Student: The target is GMP synthase [glutamine-hydrolyzing] from Pseudomonadota: MSHAPLLILKTGSTHAHIRDRLGDFDDWIAAGLRAGGATVLATHDAQVDGPPKAPQRFSGVVLTGSHHMVSEREPWSEALVPWLQAAVEAGTPLLGICYGHQLLAHALGGEVAHHPDGVEIGTVTVARHAASEADPLLGDLPEHFPAQAVHWQSVRRLPADAVLLAGSAHEAHHAFRVGERAWGVQFHPEFSDEALRAYLDGLGPALAQEGLDAAQIADALRPTPEAASVLPRFARLALG

The starting minibinder is: MRPLSEEELRELIEYFAYLLKKYYGHYIDQEDVDILFERAISSPEKAAFYQRHFLLFVAYVREQHQ

This is the structural model for those sequences.
Amino acid sequence: MSHAPLLILKTGSTHAHIRDRLGDFDDWIAAGLRAGGATVLATHDAQVDGPPKAPQRFSGVVLTGSHHMVSEREPWSEALVPWLQAAVEAGTPLLGICYGHQLLAHALGGEVAHHPDGVEIGTVTVARHAASEADPLLGDLPEHFPAQAVHWQSVRRLPADAVLLAGSAHEAHHAFRVGERAWGVQFHPEFSDEALRAYLDGLGPALAQEGLDAAQIADALRPTPEAASVLPRFARLALG
Amino acid sequence: MRPLSEEELRELIEYFAYLLKKYYGHYIDQEDVDILFERAISSPEKAAFYQRHFLLFVAYVREQHQ
């Protein structure tokens, strides 16, 4: 077993009222990684401390989501681009979630922008592509599975060398891999349906402007154990 | 940390872009620099947030390369 920690690289925090009741993104990710056998975890907040130590110091890295927008190219986020490129080159196992998925794509030459059809939010059906059957992270998941999603931005063009692994009706680029060990997922494996419900409470007016009914979306939320299993699966892969 | 003037903040953004290009080959072109500047000066809170992160990166580069 490796003695190097798995890194949770924070790109943001959830709302204070959610954090006070349910924990933050890194708490939810840590629980999933521990379920996969992770015992040594580190957390690093890029908005507080800048880029982390060299990627080779970690057994693997999970990037959190954020309320920021990758296309805004904020300084703390752009400062992570060379770090992510180095991690991929070094073969460090990477999993980018939501913001982290988009930032990873951006760092590797992909393109991130607002989705032309607006927000995807709720428990959505993710469908695996045929290329995912041999994929060590996603290949054993069902061909279709529910996942918690909340995003306005999208990877509009994947990195040139990416393998597309999954999509939804709304979002064609829900999961990809670059190289052997760098994954991005747009959905939130770390979210419970309770966490997404808490997000919906704050988003009613914004969703109404897009013609969506937050209460209807909340009523349709369901547990997503297959999507959640991505975290323990990643931990086993990184430590194995 | 005292707030930077608009002139000082623009110079810091330019230096941030220079360091990214010089040490990492990562480009933030002049249009993006202008956008970053306009966002930085849109409120005192945004200016402080961006200033802090520009300075964190400068320190990081100095530690790695100097």

Every structure and effect on binding here is predicted by computer, not measured. What does L20E do in the binder's first helix?

Tutor: It is predicted to diminish binding greatly. Leu20 rests against the target's Pro82, whereas the mutant cannot be placed reliably on the target. Burying a charge against that nonpolar ring is probably costly.

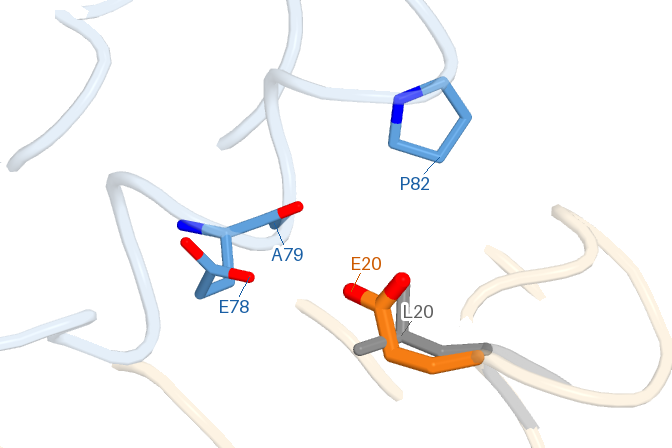
L20E overlaid on the earlier pose near target Glu78, Ala79 and Pro82, with the old side chain gray, the new one orange and target residues blue. In every panel, a dashed line is a polar contact in that particular model; only those that persist from model to model count as bonds in the text.

Student: What about Y60M, in the third helix?

Tutor: It ranks lower. Methionine keeps tyrosine's contact with target Pro51 and adds Pro82, but elsewhere binder Phe16 and Arg52 lose contacts, which may outweigh the gains.

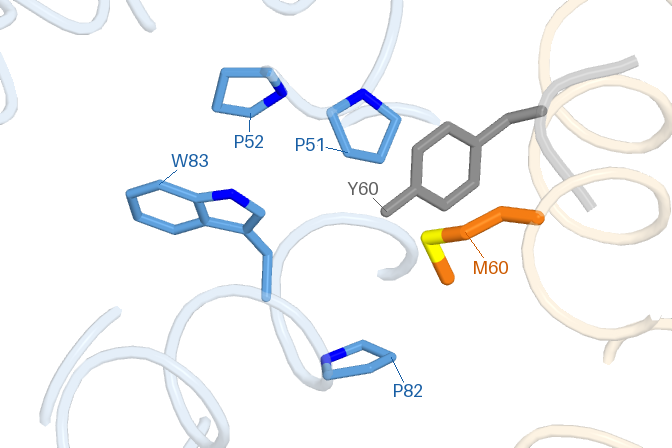
Y60M beside target Pro51 and Pro82.

Student: And H53Q, on the same helix?

Tutor: Predicted affinity rises sharply, making this the best design so far. Like histidine, glutamine hydrogen-bonds to the target's Gln47 backbone and touches Gln47 and Trp76, but it also reaches Pro75. Its flexible side chain may fit here better than a rigid ring.

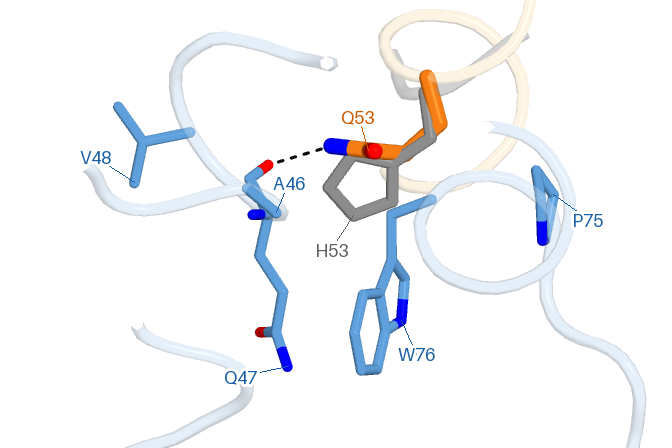
H53Q with target Gln47, Pro75 and Trp76.

Student: With Gln53 in place, how does nearby Y50E fare?

Tutor: The modelled interface deteriorates. Tyr50 lies across the target's Glu74 and Pro75. Glutamate still touches the proline, but gives up the broad ring and brings a negative charge close to Glu74, both plausible costs.

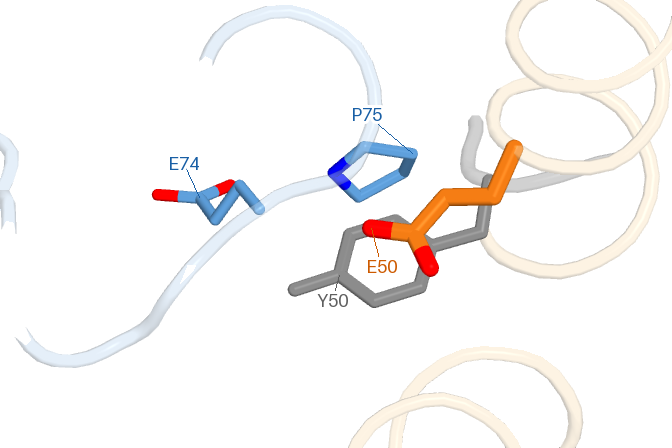
Y50E next to target Glu74 and Pro75.

Student: What happens next door with F49W?

Tutor: It ranks far worse. Phe49 touches target Gln47 and Trp76, while tryptophan keeps only Gln47, and binder Tyr50 loses target Glu74. The larger ring may disturb the packing around it.

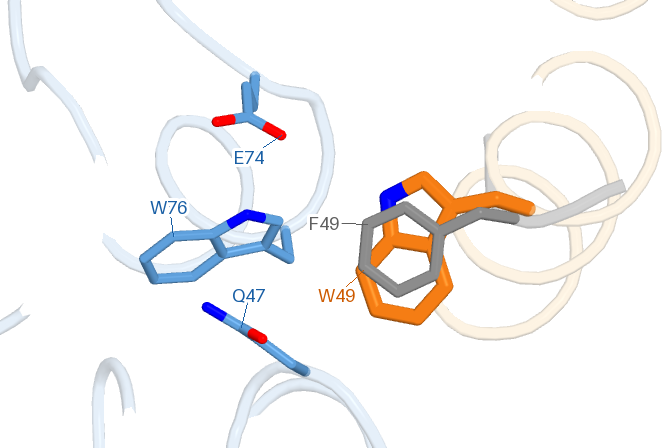
F49W with target Gln47, Glu74 and Trp76.

Student: How about H26I/R52F, in the loop after the first helix and in the third helix?

Tutor: Predicted affinity falls steeply. Ile26 touches target Val81 and Pro82 but cannot make histidine's hydrogen bond to Glu78. Phe52 leans on target Val48 but lacks arginine's bond to its backbone. Binder Tyr27 also loses its backbone bond to target Arg73. Trading polar bonds for greasy contacts seems unfavorable here, though neither swap can be blamed alone.

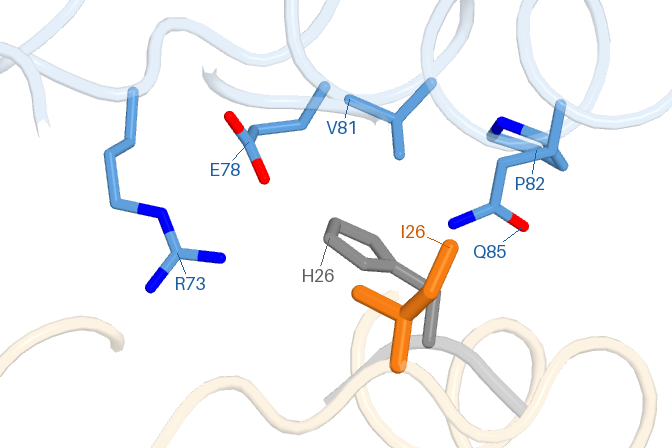
H26I near target Glu78, Val81 and Pro82.

Student: What does Y50R do?

Tutor: It ranks much lower. Where tyrosine covers target Glu74 and Pro75, the arginine mutant has no dependable docked arrangement to inspect. Since both charges fare badly, this position probably depends on aromatic packing.

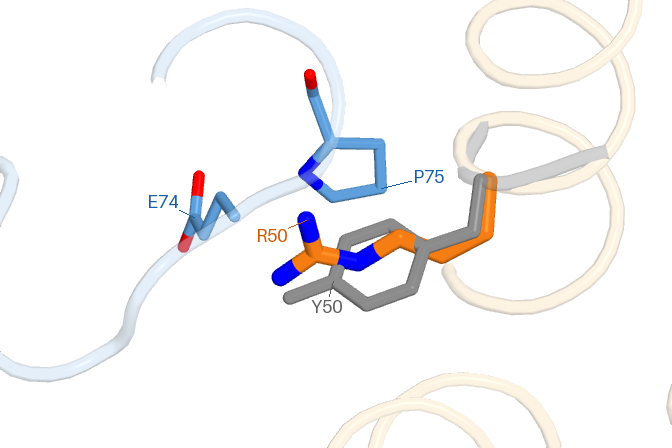
Y50R overlaid on the earlier pose beside target Glu74 and Pro75.

Student: And H26N in the loop?

Tutor: That is predicted to diminish binding. Asparagine hydrogen-bonds to target Gln85, giving up histidine's bond to Glu78 and its contact with Val81. Polarity alone seems insufficient without a ring's reach and surface.

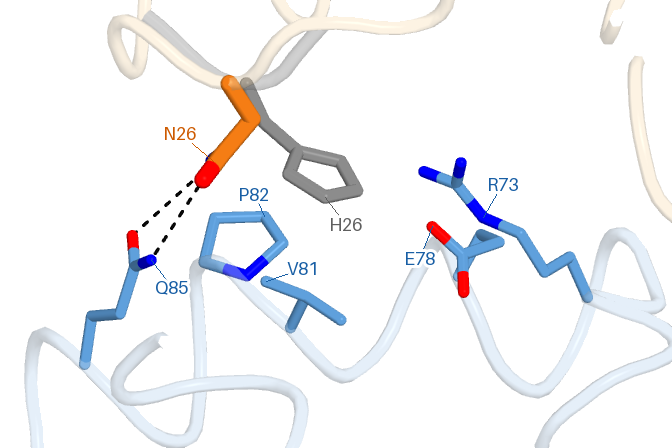
H26N with target Glu78, Val81 and Gln85.

Student: What about H26Y/F54M, pairing a loop swap with one in the third helix?

Tutor: The modelled interface improves, and both swaps join the best design so far. Tyr26 keeps histidine's links to target Glu78 and Val81 and adds hydrogen bonds to Arg73 and His106. Met54 touches target Pro75, as phenylalanine does. A ring tipped with a hydroxyl can both pack and bond, which may help, but the two swaps' effects cannot be separated.

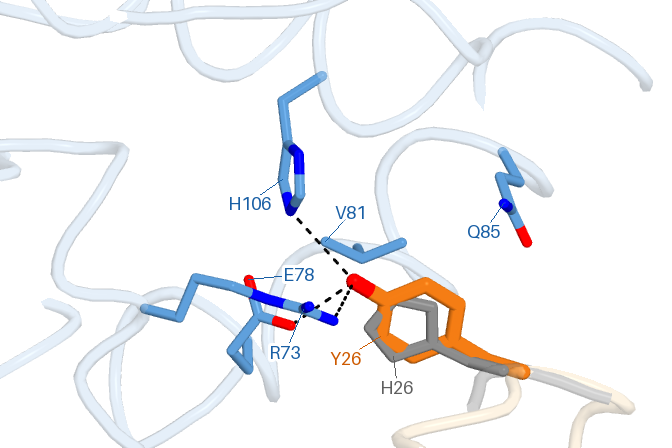
H26Y among target Arg73, Glu78, Val81 and His106.

Student: What does D32L do in the second helix?

Tutor: It is predicted to boost binding and is carried forward. Asp32 forms a salt bridge with target Arg73. Leucine nestles against that arginine instead, and binder Leu36 gains contact with target Pro75. Arginine has a nonpolar stem, and covering it may be worth more than a charge pair that competes with water.

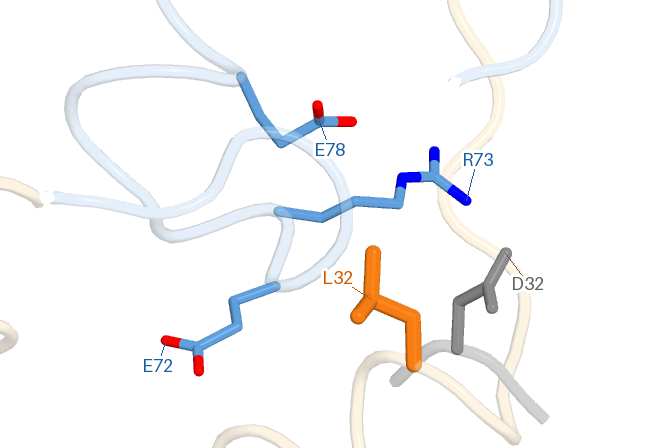
D32L beside target Glu72, Arg73 and Glu78.

Student: And L56I, in the third helix?

Tutor: It ranks about the same, so Leu56 stays. Leucine touches target Asp49 and Gly50, isoleucine only Asp49, suggesting that the glycine contact matters little.

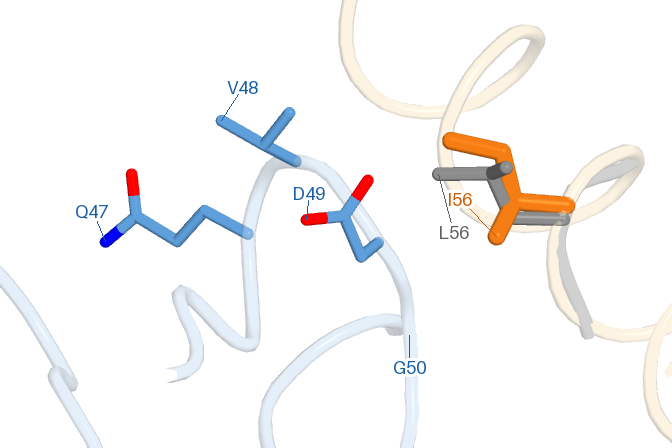
L56I near target Asp49 and Gly50.

Student: How does K46Y fare, earlier in that helix?

Tutor: Predicted affinity is essentially unchanged, and Lys46 remains. Its salt bridge with target Glu74 gives way to a glancing contact from tyrosine, so that charge pair appears dispensable.

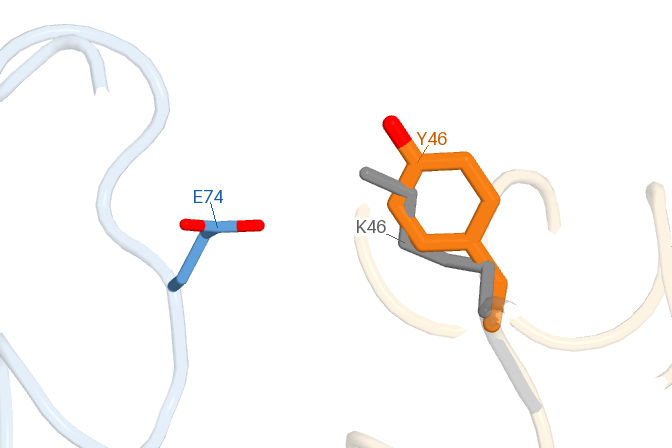
K46Y beside target Glu74.

Student: Back in the first helix, what about L20F?

Tutor: The ranking holds level, so Leu20 is retained. Phenylalanine extends beyond target Pro82 to Glu78 and Ala79, but binder Phe16 and Phe49 lose contacts. The site seems to accept a larger hydrophobic group, with gains and losses perhaps cancelling.

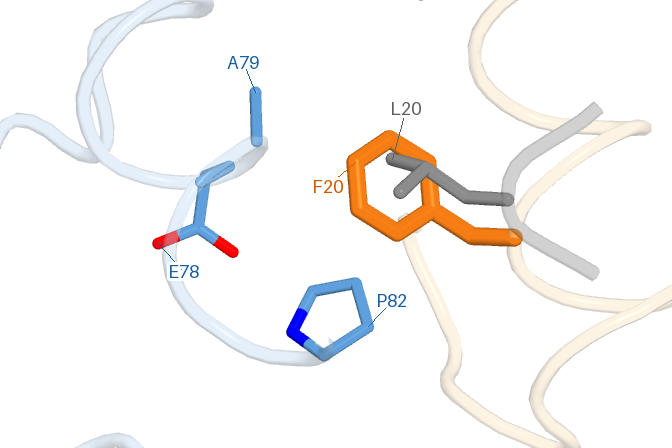
L20F with target Glu78, Ala79 and Pro82.

Student: What comes of F49S/Q53M, both in the third helix?

Tutor: The modelled interface is about as good, and neither swap is kept. Serine gives up Phe49's contacts with target His68 and Trp76. Gln53 touches only Trp76 in the best design so far, whereas methionine also reaches target Gln47, Gly50 and Pro75. One swap might offset the other, or both might matter little.

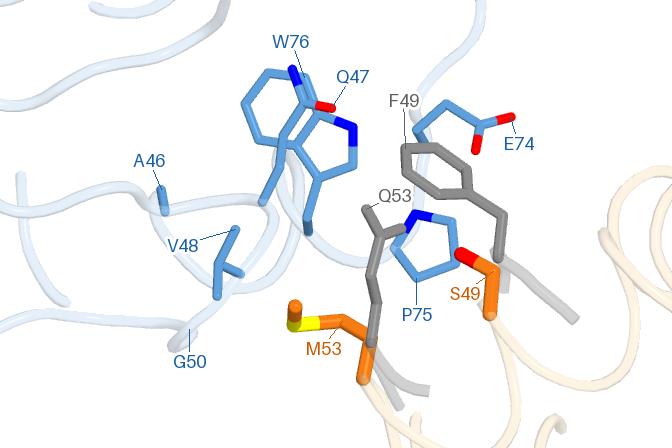
F49S/Q53M near target Gln47, Gly50, Pro75 and Trp76.

Student: And Q30E, in the second helix?

Tutor: Predicted binding hardly moves, so Gln30 stays. Neither side chain makes lasting contact with the target, which probably explains why the charge is tolerated.

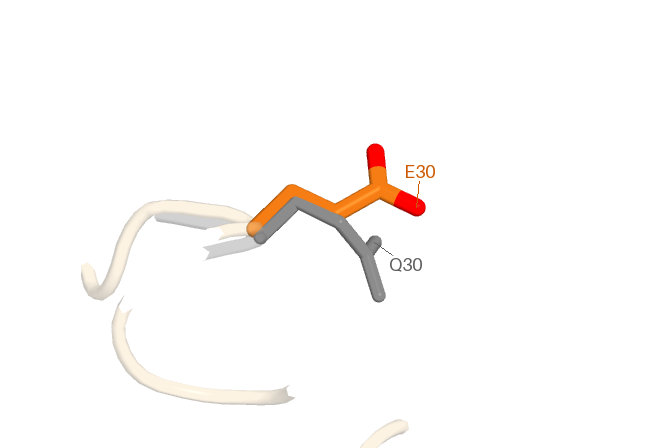
Q30E, with no target residue close enough to draw.

Student: What about L36M, further along?

Tutor: It ranks alongside the best design so far and is not adopted. Both side chains meet target Pro75, and their similar size and nonpolar character seem to serve equally well.

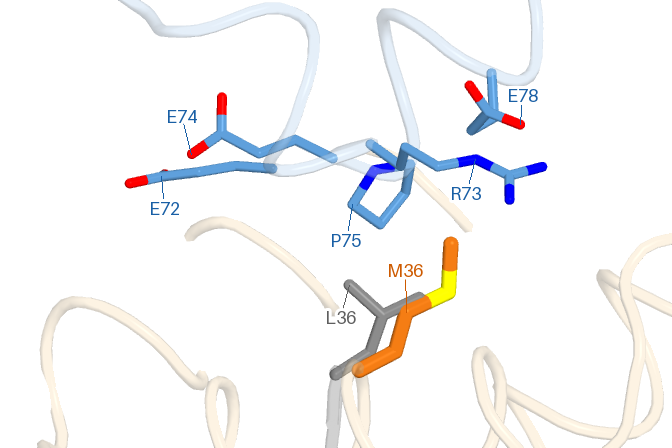
L36M near target Arg73, Glu74 and Pro75.

Student: How does F49T fare in the third helix?

Tutor: Predicted affinity stays roughly level, and Phe49 is kept. Threonine loses the ring's contacts with target His68 and Trp76, and binder Lys46 and Tyr50 let go of target Glu74. The contacts don't explain the steady result, but Phe49 appears inessential in this design.

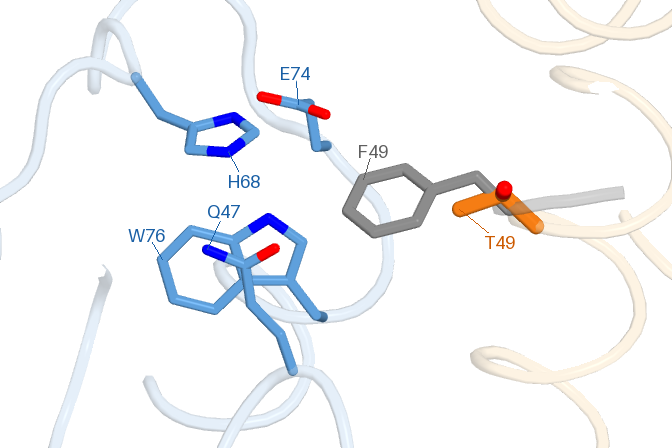
F49T with target His68, Glu74 and Trp76.

Student: Which design comes out best overall?

Tutor: The one carrying H26Y/D32L/H53Q/F54M, which ranks far higher than the start and has a confidently predicted interface: MRPLSEEELRELIEYFAYLLKKYYGYYIDQELVDILFERAISSPEKAAFYQRQMLLFVAYVREQHQ

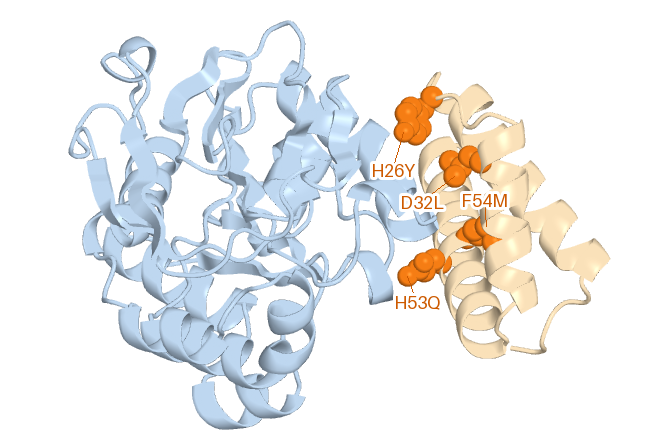
The final complex, with the target pale blue, the binder pale orange and side chains that differ from the start as orange spheres.

Student: So what does this target want from a binder?

Tutor: The predictions favor nonpolar and aromatic cover for its prolines. Binder Phe16, Leu36, Tyr50 and Met54 surround target Pro75, binder Leu20 and Tyr24 meet Pro82, and binder Phe57 and Tyr60 meet Pro51. They also favor glutamine over histidine at binder position 53, beside target Trp76, and leucine over aspartate at 32, against target Arg73. At 26, tyrosine bonding to target Arg73, Glu78 and His106 is favored, at least together with Met54.

They argue against glutamate at 20, glutamate or arginine at 50, tryptophan at 49, methionine at 60, asparagine at 26 and the H26I/R52F pair. Positions 30, 36, 46 and 56 tolerate the swaps tried, 20 accepts phenylalanine, and 49 accepts a smaller side chain.